# Side-chain changes in a minibinder against osmotically inducible protein C

The target is bacterial osmotically inducible protein C.

Target sequence: MLEYGVNAERLDAHGSLASCKEAELLLDTDVDGRMDAFNPAELLLAALAGCMIKGIERVTPMLHFKLRGVEITLRGVRQDSPPKMASVEYTLTVDTDENDRRLELLHQNVMKYGTVYNTLAAGTTITGTIRRAAGKKS

Starting binder sequence: RPEIEEALRDPDDGDDEFMLLVLQNFPPEVFFELARAFYRARAEARAAGASDEETRRRVLAAYREVLARH

Predicted starting complex, target first:
Amino acid sequence: MLEYGVNAERLDAHGSLASCKEAELLLDTDVDGRMDAFNPAELLLAALAGCMIKGIERVTPMLHFKLRGVEITLRGVRQDSPPKMASVEYTLTVDTDENDRRLELLHQNVMKYGTVYNTLAAGTTITGTIRRAAGKKS
Amino acid sequence: RPEIEEALRDPDDGDDEFMLLVLQNFPPEVFFELARAFYRARAEARAAGASDEETRRRVLAAYREVLARH
């Protein structure tokens, strides 16, 4: 069983510092918000993005999937009562020459075996698509 | 599982079929064991200077070993 730990400390009324291993992350804990740090909802979306990208990294060598790039866009909608992330919509864009069947296989794998994905799916409606990047001929 | 065993018998034609079967048929703990087996077998094959074909055969053998335990 894998275990994880994070420390977080208030810096002032406008921000807090999270730390883990040798990494640090500035948190927007300003009640009015700030433009130069992730707030908790945005960080939740970033965790889901990282989960999906890491799942892609794990499985693409196993599938002999030739991956040139991956990008994900996510949009989350919060509700007030009870306060939670009600829904997340995402688009995975993958730069590859692999066929559509293998792209769908990749998407199914990422959803099925994603820890953060499955944790959120218990309380949040997650919907999304996978598509290939538009080709650039240079 | 007869479909999985059949896919493993032909390593050149079985890679895509095997991975599809893995996605549809295995709980996460088995999938993660298969992933660890893949990365270990590939690392050992690279250290031994194995060809791509031999690496695939080592990976498939490692997969069979995991599946025999489940």

All structures and binding effects described here are computed and would need experimental confirmation.

## Round 1: D16I and Y63V

Binder Asp16 forms a salt bridge with target Arg102, and binder Tyr63 grazes target Met62. Together, D16I and Y63V are a large predicted loss for binding, so the starting design remains the baseline. The variant cannot be placed reliably on the target. Losing the charge pair may contribute, but either change could be responsible.

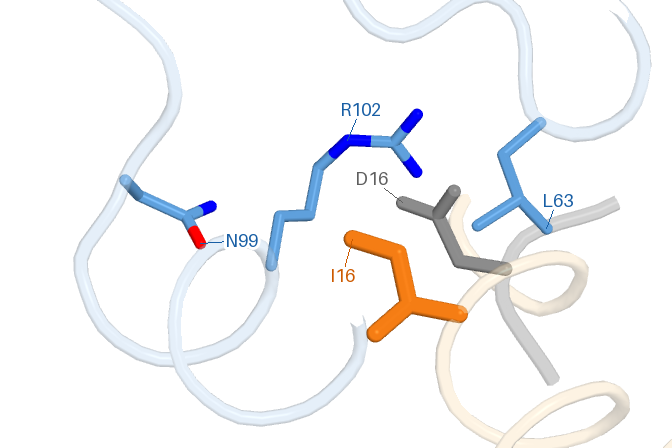
D16I near target Leu63, Asn99 and Arg102, with the old side chain gray, the new one orange and target residues blue. In every panel, a dashed line is a polar contact in that particular model; the discussion ignores those that don't recur across predictions.

## Round 2: M19L

Binder Met19 rests against target Leu63. Introducing M19L is predicted to loosen the baseline's grip sharply. No dependable bound structure emerges. Leucine is also hydrophobic, so the site may need methionine's longer, unbranched chain.

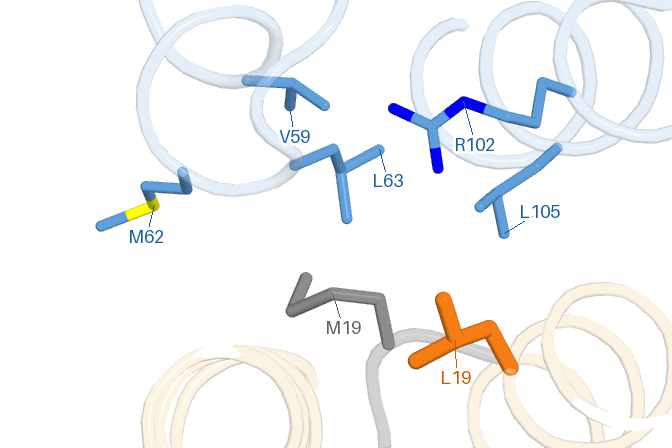
M19L near target Val59, Met62, Leu63 and Leu105.

## Round 3: A35E

Binder Ala35, in helix 3, touches target Arg58 and Met62. The A35E variant's estimated affinity is higher than the baseline's, and the change is carried forward. Glu35 keeps both contacts and adds a salt bridge to Arg58, the likely source of the gain, although contacts elsewhere also shift.

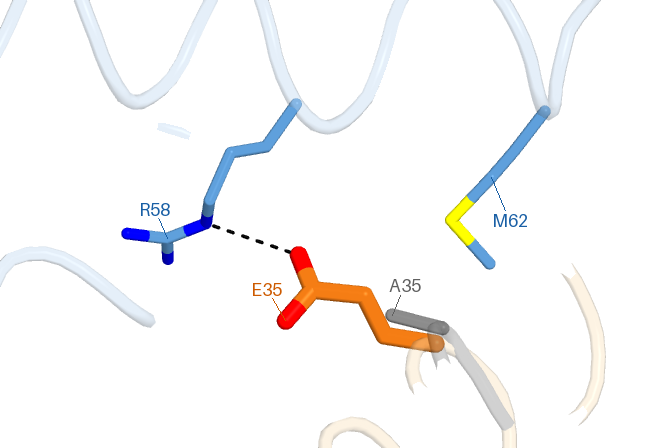
A35E beside target Arg58 and Met62.

## Round 4: F31D and Y63A

Binder Phe31 lies against target Val59, Met62 and Tyr113, and binder Tyr63 meets the same methionine. With F31D and Y63A, the binder is expected to bind far less readily. Its position on the target becomes uncertain. A carboxylate among nonpolar side chains is probably costly, though its effect cannot be separated from the loss of the tyrosine.

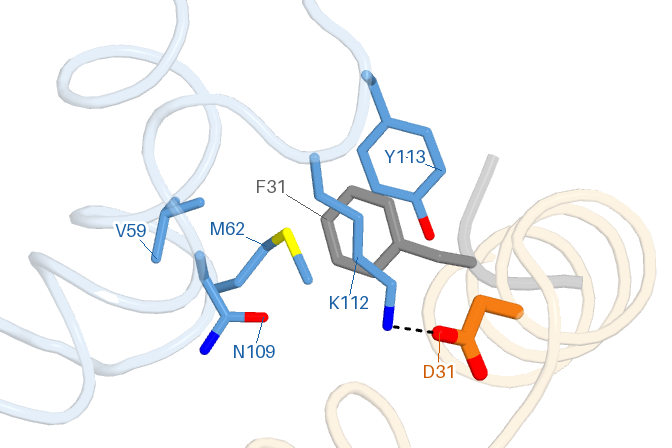
F31D near target Val59, Met62 and Tyr113.

## Round 5: F38M

Binder Phe38, in helix 3, covers target Pro61 and Met62. F38M is a large computed loss for binding. The variant has no convincing bound arrangement, suggesting that a flexible chain cannot replace the flat ring on this patch.

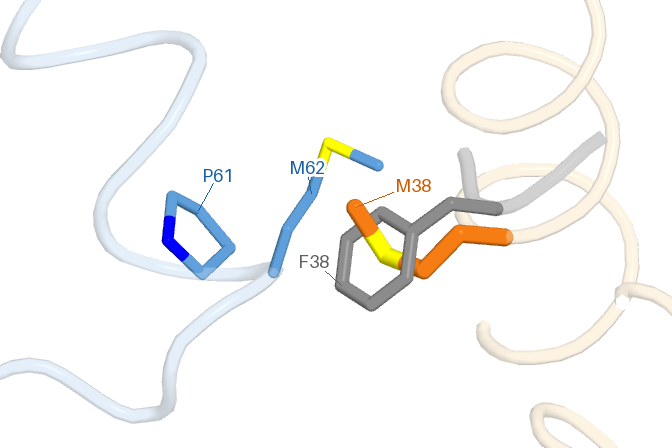
F38M beside target Pro61 and Met62.

## Round 6: E17Q and L20E

In helix 2, binder Glu17 forms a salt bridge with target Arg101, and binder Leu20 touches target Leu105. Adding E17Q and L20E improves the modelled grip, and both join the baseline. Gln17 makes no lasting contact, while Glu20 takes over the bridge and still reaches Leu105. Position 20 may be the better place for the acid, although neither change is tested alone.

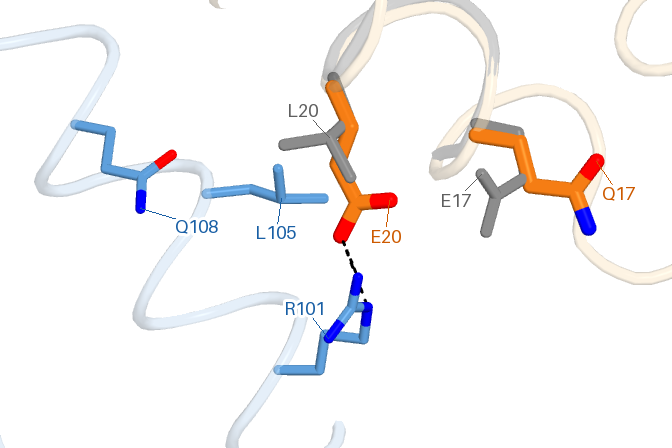
L20E and E17Q with target Arg101, Leu105 and Gln108.

## Round 7: V22M and F38L

Binder Val22 brushes target Lys112 and Tyr113, while binder Phe38 sits on target Pro61 and Met62. Affinity with V22M and F38L is estimated to be far below the baseline's. No reliable complex is obtained. Given round 5, removal of the ring is a plausible cause, but Met22 may contribute.

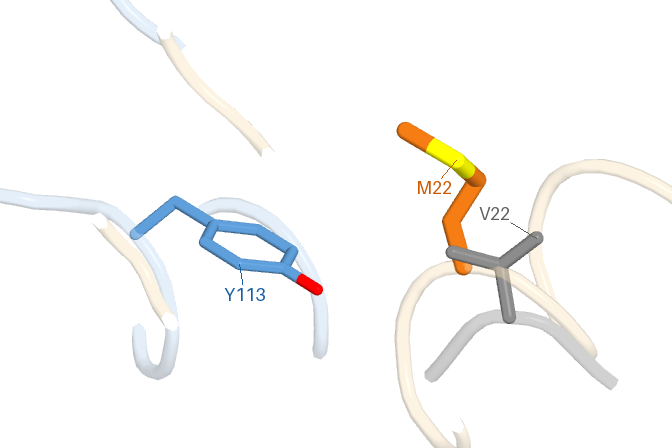
V22M beside target Tyr113.

## Round 8: F32I

Binder Phe32, in helix 3, leans on target Tyr113. With F32I, the binder is predicted to bind much less readily. Ile32 has no persistent target contact, probably because its shorter, branched side chain cannot reproduce the meeting of aromatic rings.

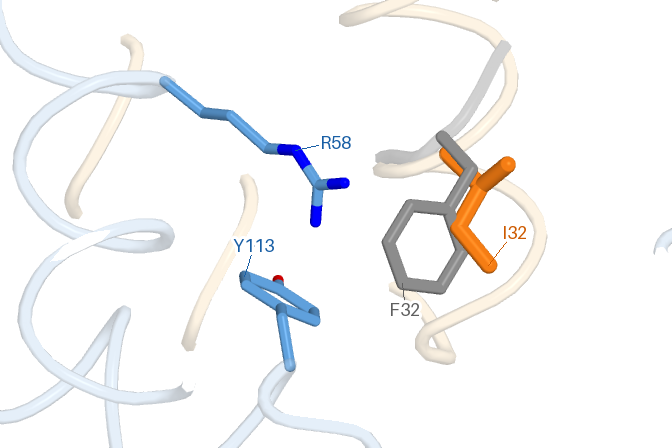
F32I near target Arg58 and Tyr113.

## Round 9: E20M and E35D

Binder Glu20 pairs with target Arg101 and touches Leu105; binder Glu35 pairs with target Arg58 and touches Met62. E20M with E35D is a large predicted loss. Met20 gives up its salt bridge and only skims target Leu105 and Gln108, whereas Asp35 retains its partners and its bridge. This points toward position 20, without excluding a cost from the shorter acid.

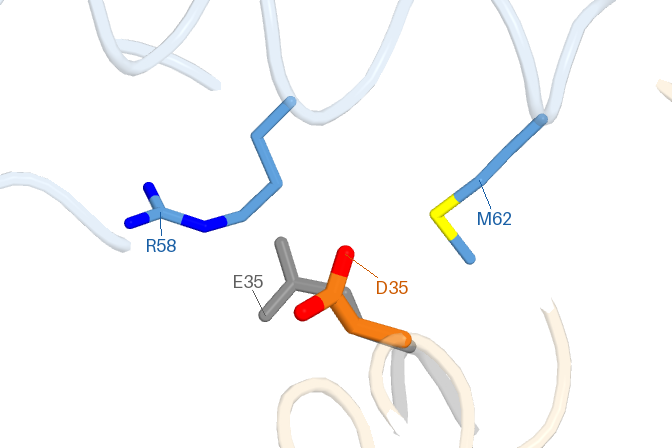
E35D beside target Arg58 and Met62.

## Round 10: F31M

Binder Phe31, in helix 3, now contacts target Met62 and Tyr113. Placing F31M on the baseline loosens its computed grip. Met31 reaches the same residues, so the contacts alone do not explain the loss. A rigid ring may fill this space better.

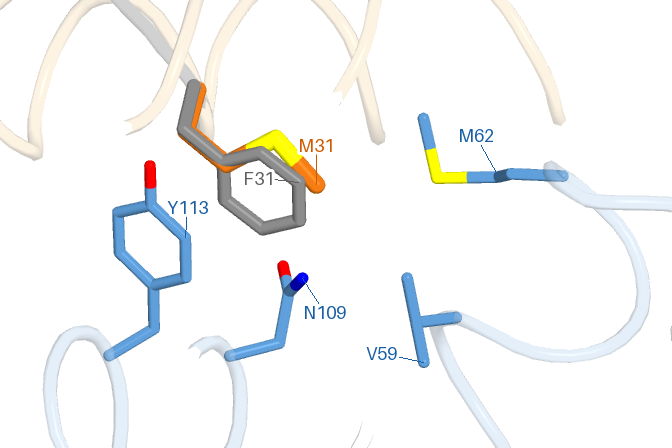
F31M near target Val59, Met62, Asn109 and Tyr113.

## Round 11: M19Q and R42L

Binder Met19 nestles against target Met62 and Leu63, and binder Arg42 just reaches target Pro61. The variant with M19Q and R42L has a much lower estimated affinity than the baseline. Gln19 keeps only a faint contact with Leu63, and Leu42 has no stable partner. A polar amide probably suits this hydrophobic patch poorly, though R42L may share the cost.

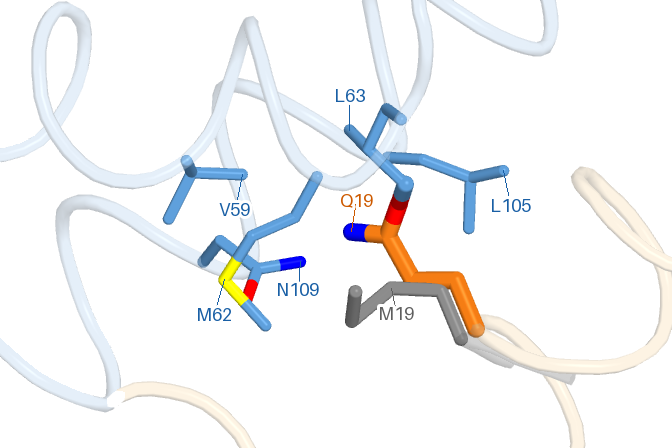
M19Q near target Val59, Met62, Leu63 and Leu105.

## Round 12: D15E and D16E

Binder Asp15 touches target Leu63 and hydrogen-bonds to His64; binder Asp16 bridges to target Arg102 and touches Leu105. With D15E and D16E, the binder is expected to bind less readily. Glu15 keeps the hydrogen bond, but Glu16 moves to His64, leaving Arg102 to binder Glu20. Binder Leu23 also loses target Gln108 and Lys112, suggesting that the longer acids shift how helix 2 sits.

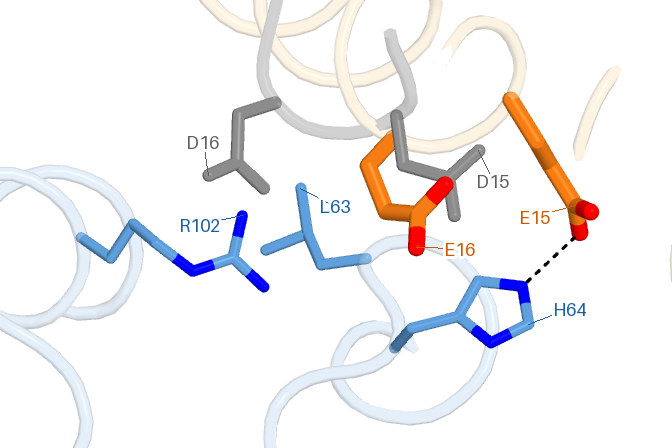
D16E and D15E near target Leu63, His64 and Arg102, with the old binder laid onto the new pose.

## Round 13: D16L and Y39I

Binder Asp16 pairs with target Arg102, and binder Tyr39 hydrogen-bonds to the backbone of target Arg58. D16L with Y39I is a modelled loss for binding. Leu16 lies against target Arg101, Arg102 and Leu105, binder Asp15 picks up the salt bridge, and Ile39 makes no steady contact. The missing hydrogen bond or the relocated bridge could account for the loss.

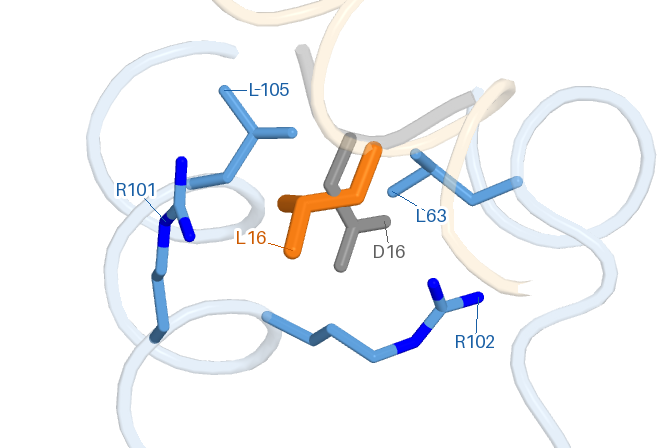
D16L near target Arg101, Arg102 and Leu105.

## Round 14: D16E and F31D

Binder Asp16 engages target Arg102 and Leu105, while binder Phe31 meets target Met62 and Tyr113. Grafting D16E and F31D onto the baseline greatly weakens its predicted grip. As in round 4, which shares F31D, no trustworthy placement results. A charge at position 31 is therefore the likelier cause, although it is never tested alone.

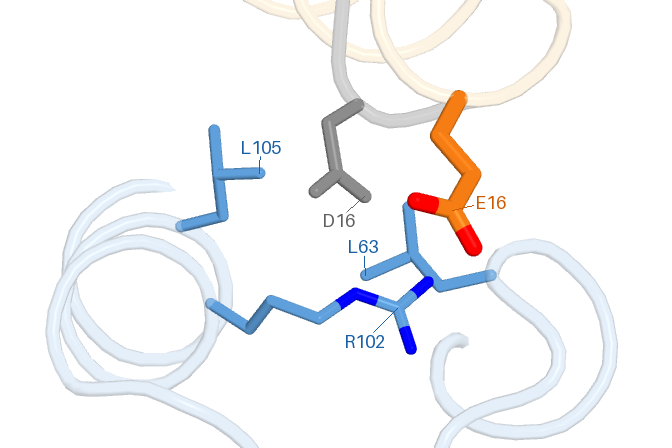
D16E near target Leu63, Arg102 and Leu105, with the variant laid onto the earlier design's pose.

## Round 15: E20L and F32R

Binder Glu20 bridges to target Arg101 and touches Leu105, and binder Phe32 rests on target Tyr113. With E20L and F32R, estimated affinity falls far below the baseline's. Leu20 only grazes target Leu105 and Gln108, and Arg32 finds no lasting partner. Binder Asp16 gains a bridge to Arg101, which apparently cannot offset these losses.

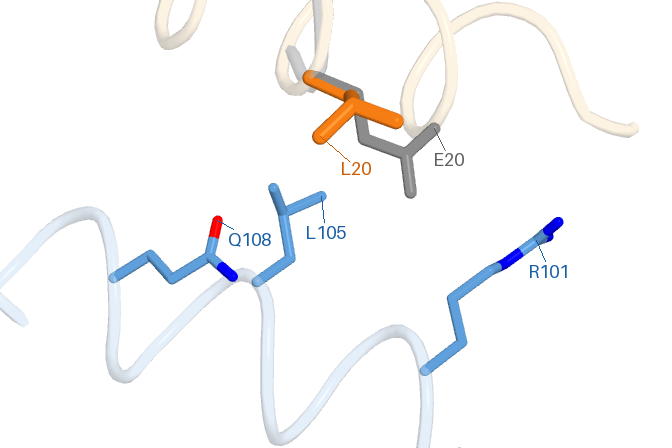
E20L near target Arg101, Leu105 and Gln108.

## Round 16: F38S

Binder Phe38 spans target Pro61 and Met62. Carrying F38S, the binder is computed to bind far less readily. Ser38 scarcely reaches Met62, and binder Tyr39 loses its hydrogen bond to target Arg58. The small, polar serine probably leaves the nonpolar patch uncovered.

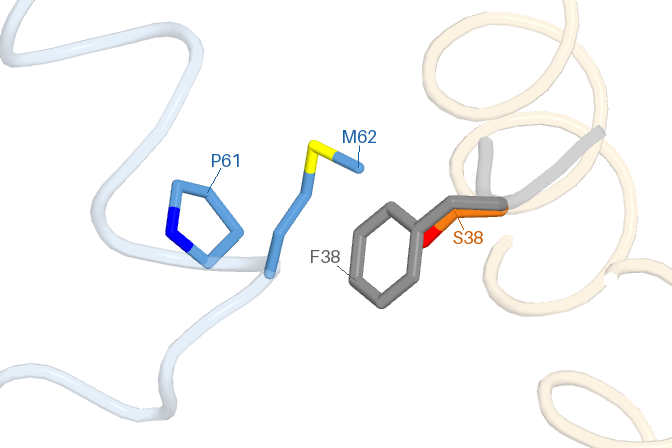
F38S beside target Pro61 and Met62.

## Round 17: V22I and L23Y

In helix 2, binder Val22 brushes target Lys112 and Tyr113. Binder Leu23 contacts both, along with target Gln108, and makes a backbone hydrogen bond to Lys112. V22I with L23Y is a predicted gain, and both enter the baseline. Tyr23 extends the contact to target Leu105 and Asn109, hydrogen-bonding to Asn109 and the Leu105 backbone. Ile22 only skims Tyr113, so the new tyrosine is the likelier contributor, though it is not isolated here.

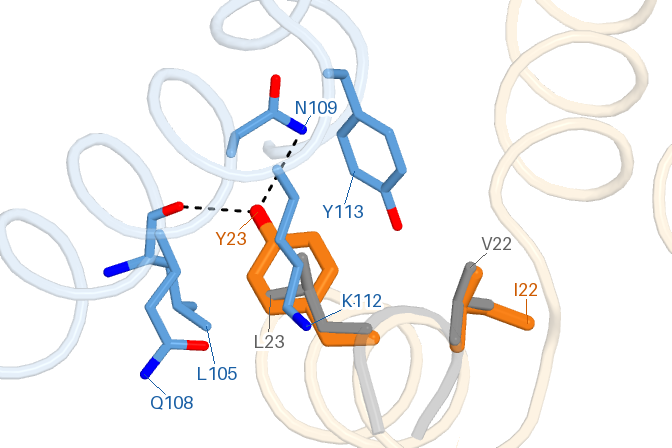
L23Y and V22I with target Leu105, Gln108, Asn109, Lys112 and Tyr113.

## Round 18: Y23V

Binder Tyr23 sits among target Leu105, Gln108, Asn109, Lys112 and Tyr113. Introducing Y23V loosens the baseline's modelled grip, so tyrosine stays. Val23 touches Tyr113 and restores the backbone hydrogen bond to Lys112, but loses the bonds to Leu105 and Asn109. This supports a role for tyrosine's reach and hydroxyl group.

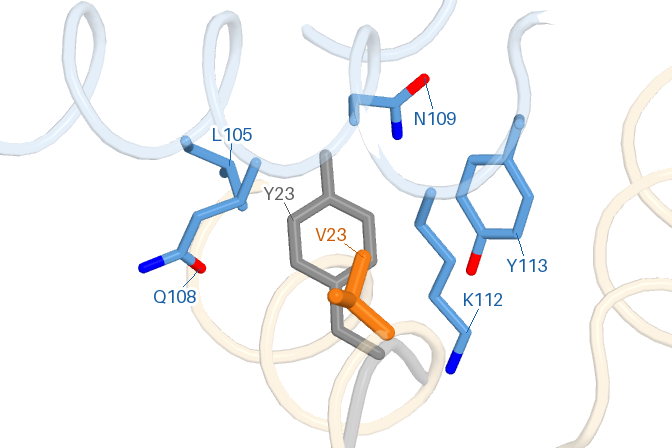
Y23V near target Leu105, Asn109, Lys112 and Tyr113.

## The design with E17Q, L20E, V22I, L23Y and A35E

The best design overall comes from round 17 and includes the changes kept in rounds 3 and 6. It is predicted to bind far better than the starting design, with a confidently modelled interface.

Final binder sequence: RPEIEEALRDPDDGDDQFMELIYQNFPPEVFFELERAFYRARAEARAAGASDEETRRRVLAAYREVLARH

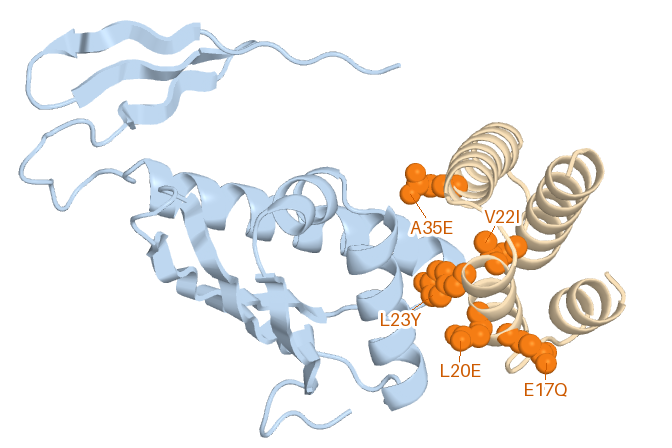
The whole final complex, with the target pale blue, the binder pale orange and side chains that differ from the start as orange spheres.

## What the target wants from a binder

The predictions favor an aromatic center on binder helix 3: Phe31 against target Met62 and Tyr113, Phe32 against target Tyr113, and Phe38 over target Pro61 and Met62. On helix 2, they favor methionine at position 19, beside target Met62 and Leu63, and tyrosine at 23, which adds hydrogen bonds to target Leu105 and Asn109.

Around this center, they favor acids near the target's arginines, with binder Asp16 at Arg102 and binder Glu35 at Arg58. Binder Glu20 also appears preferred, although its bridge to target Arg101 is not seen in the final model. Binder Asp15 and Tyr39 supply hydrogen bonds to target His64 and the Arg58 backbone, respectively, but neither is varied alone.

The predictions disfavor replacing the interface rings, even with other hydrophobic side chains, and putting leucine at position 19. Paired changes also argue, less directly, against a charge at 31, a polar residue at 19, longer acids at 15 and 16, and nonpolar residues at 16 or 20.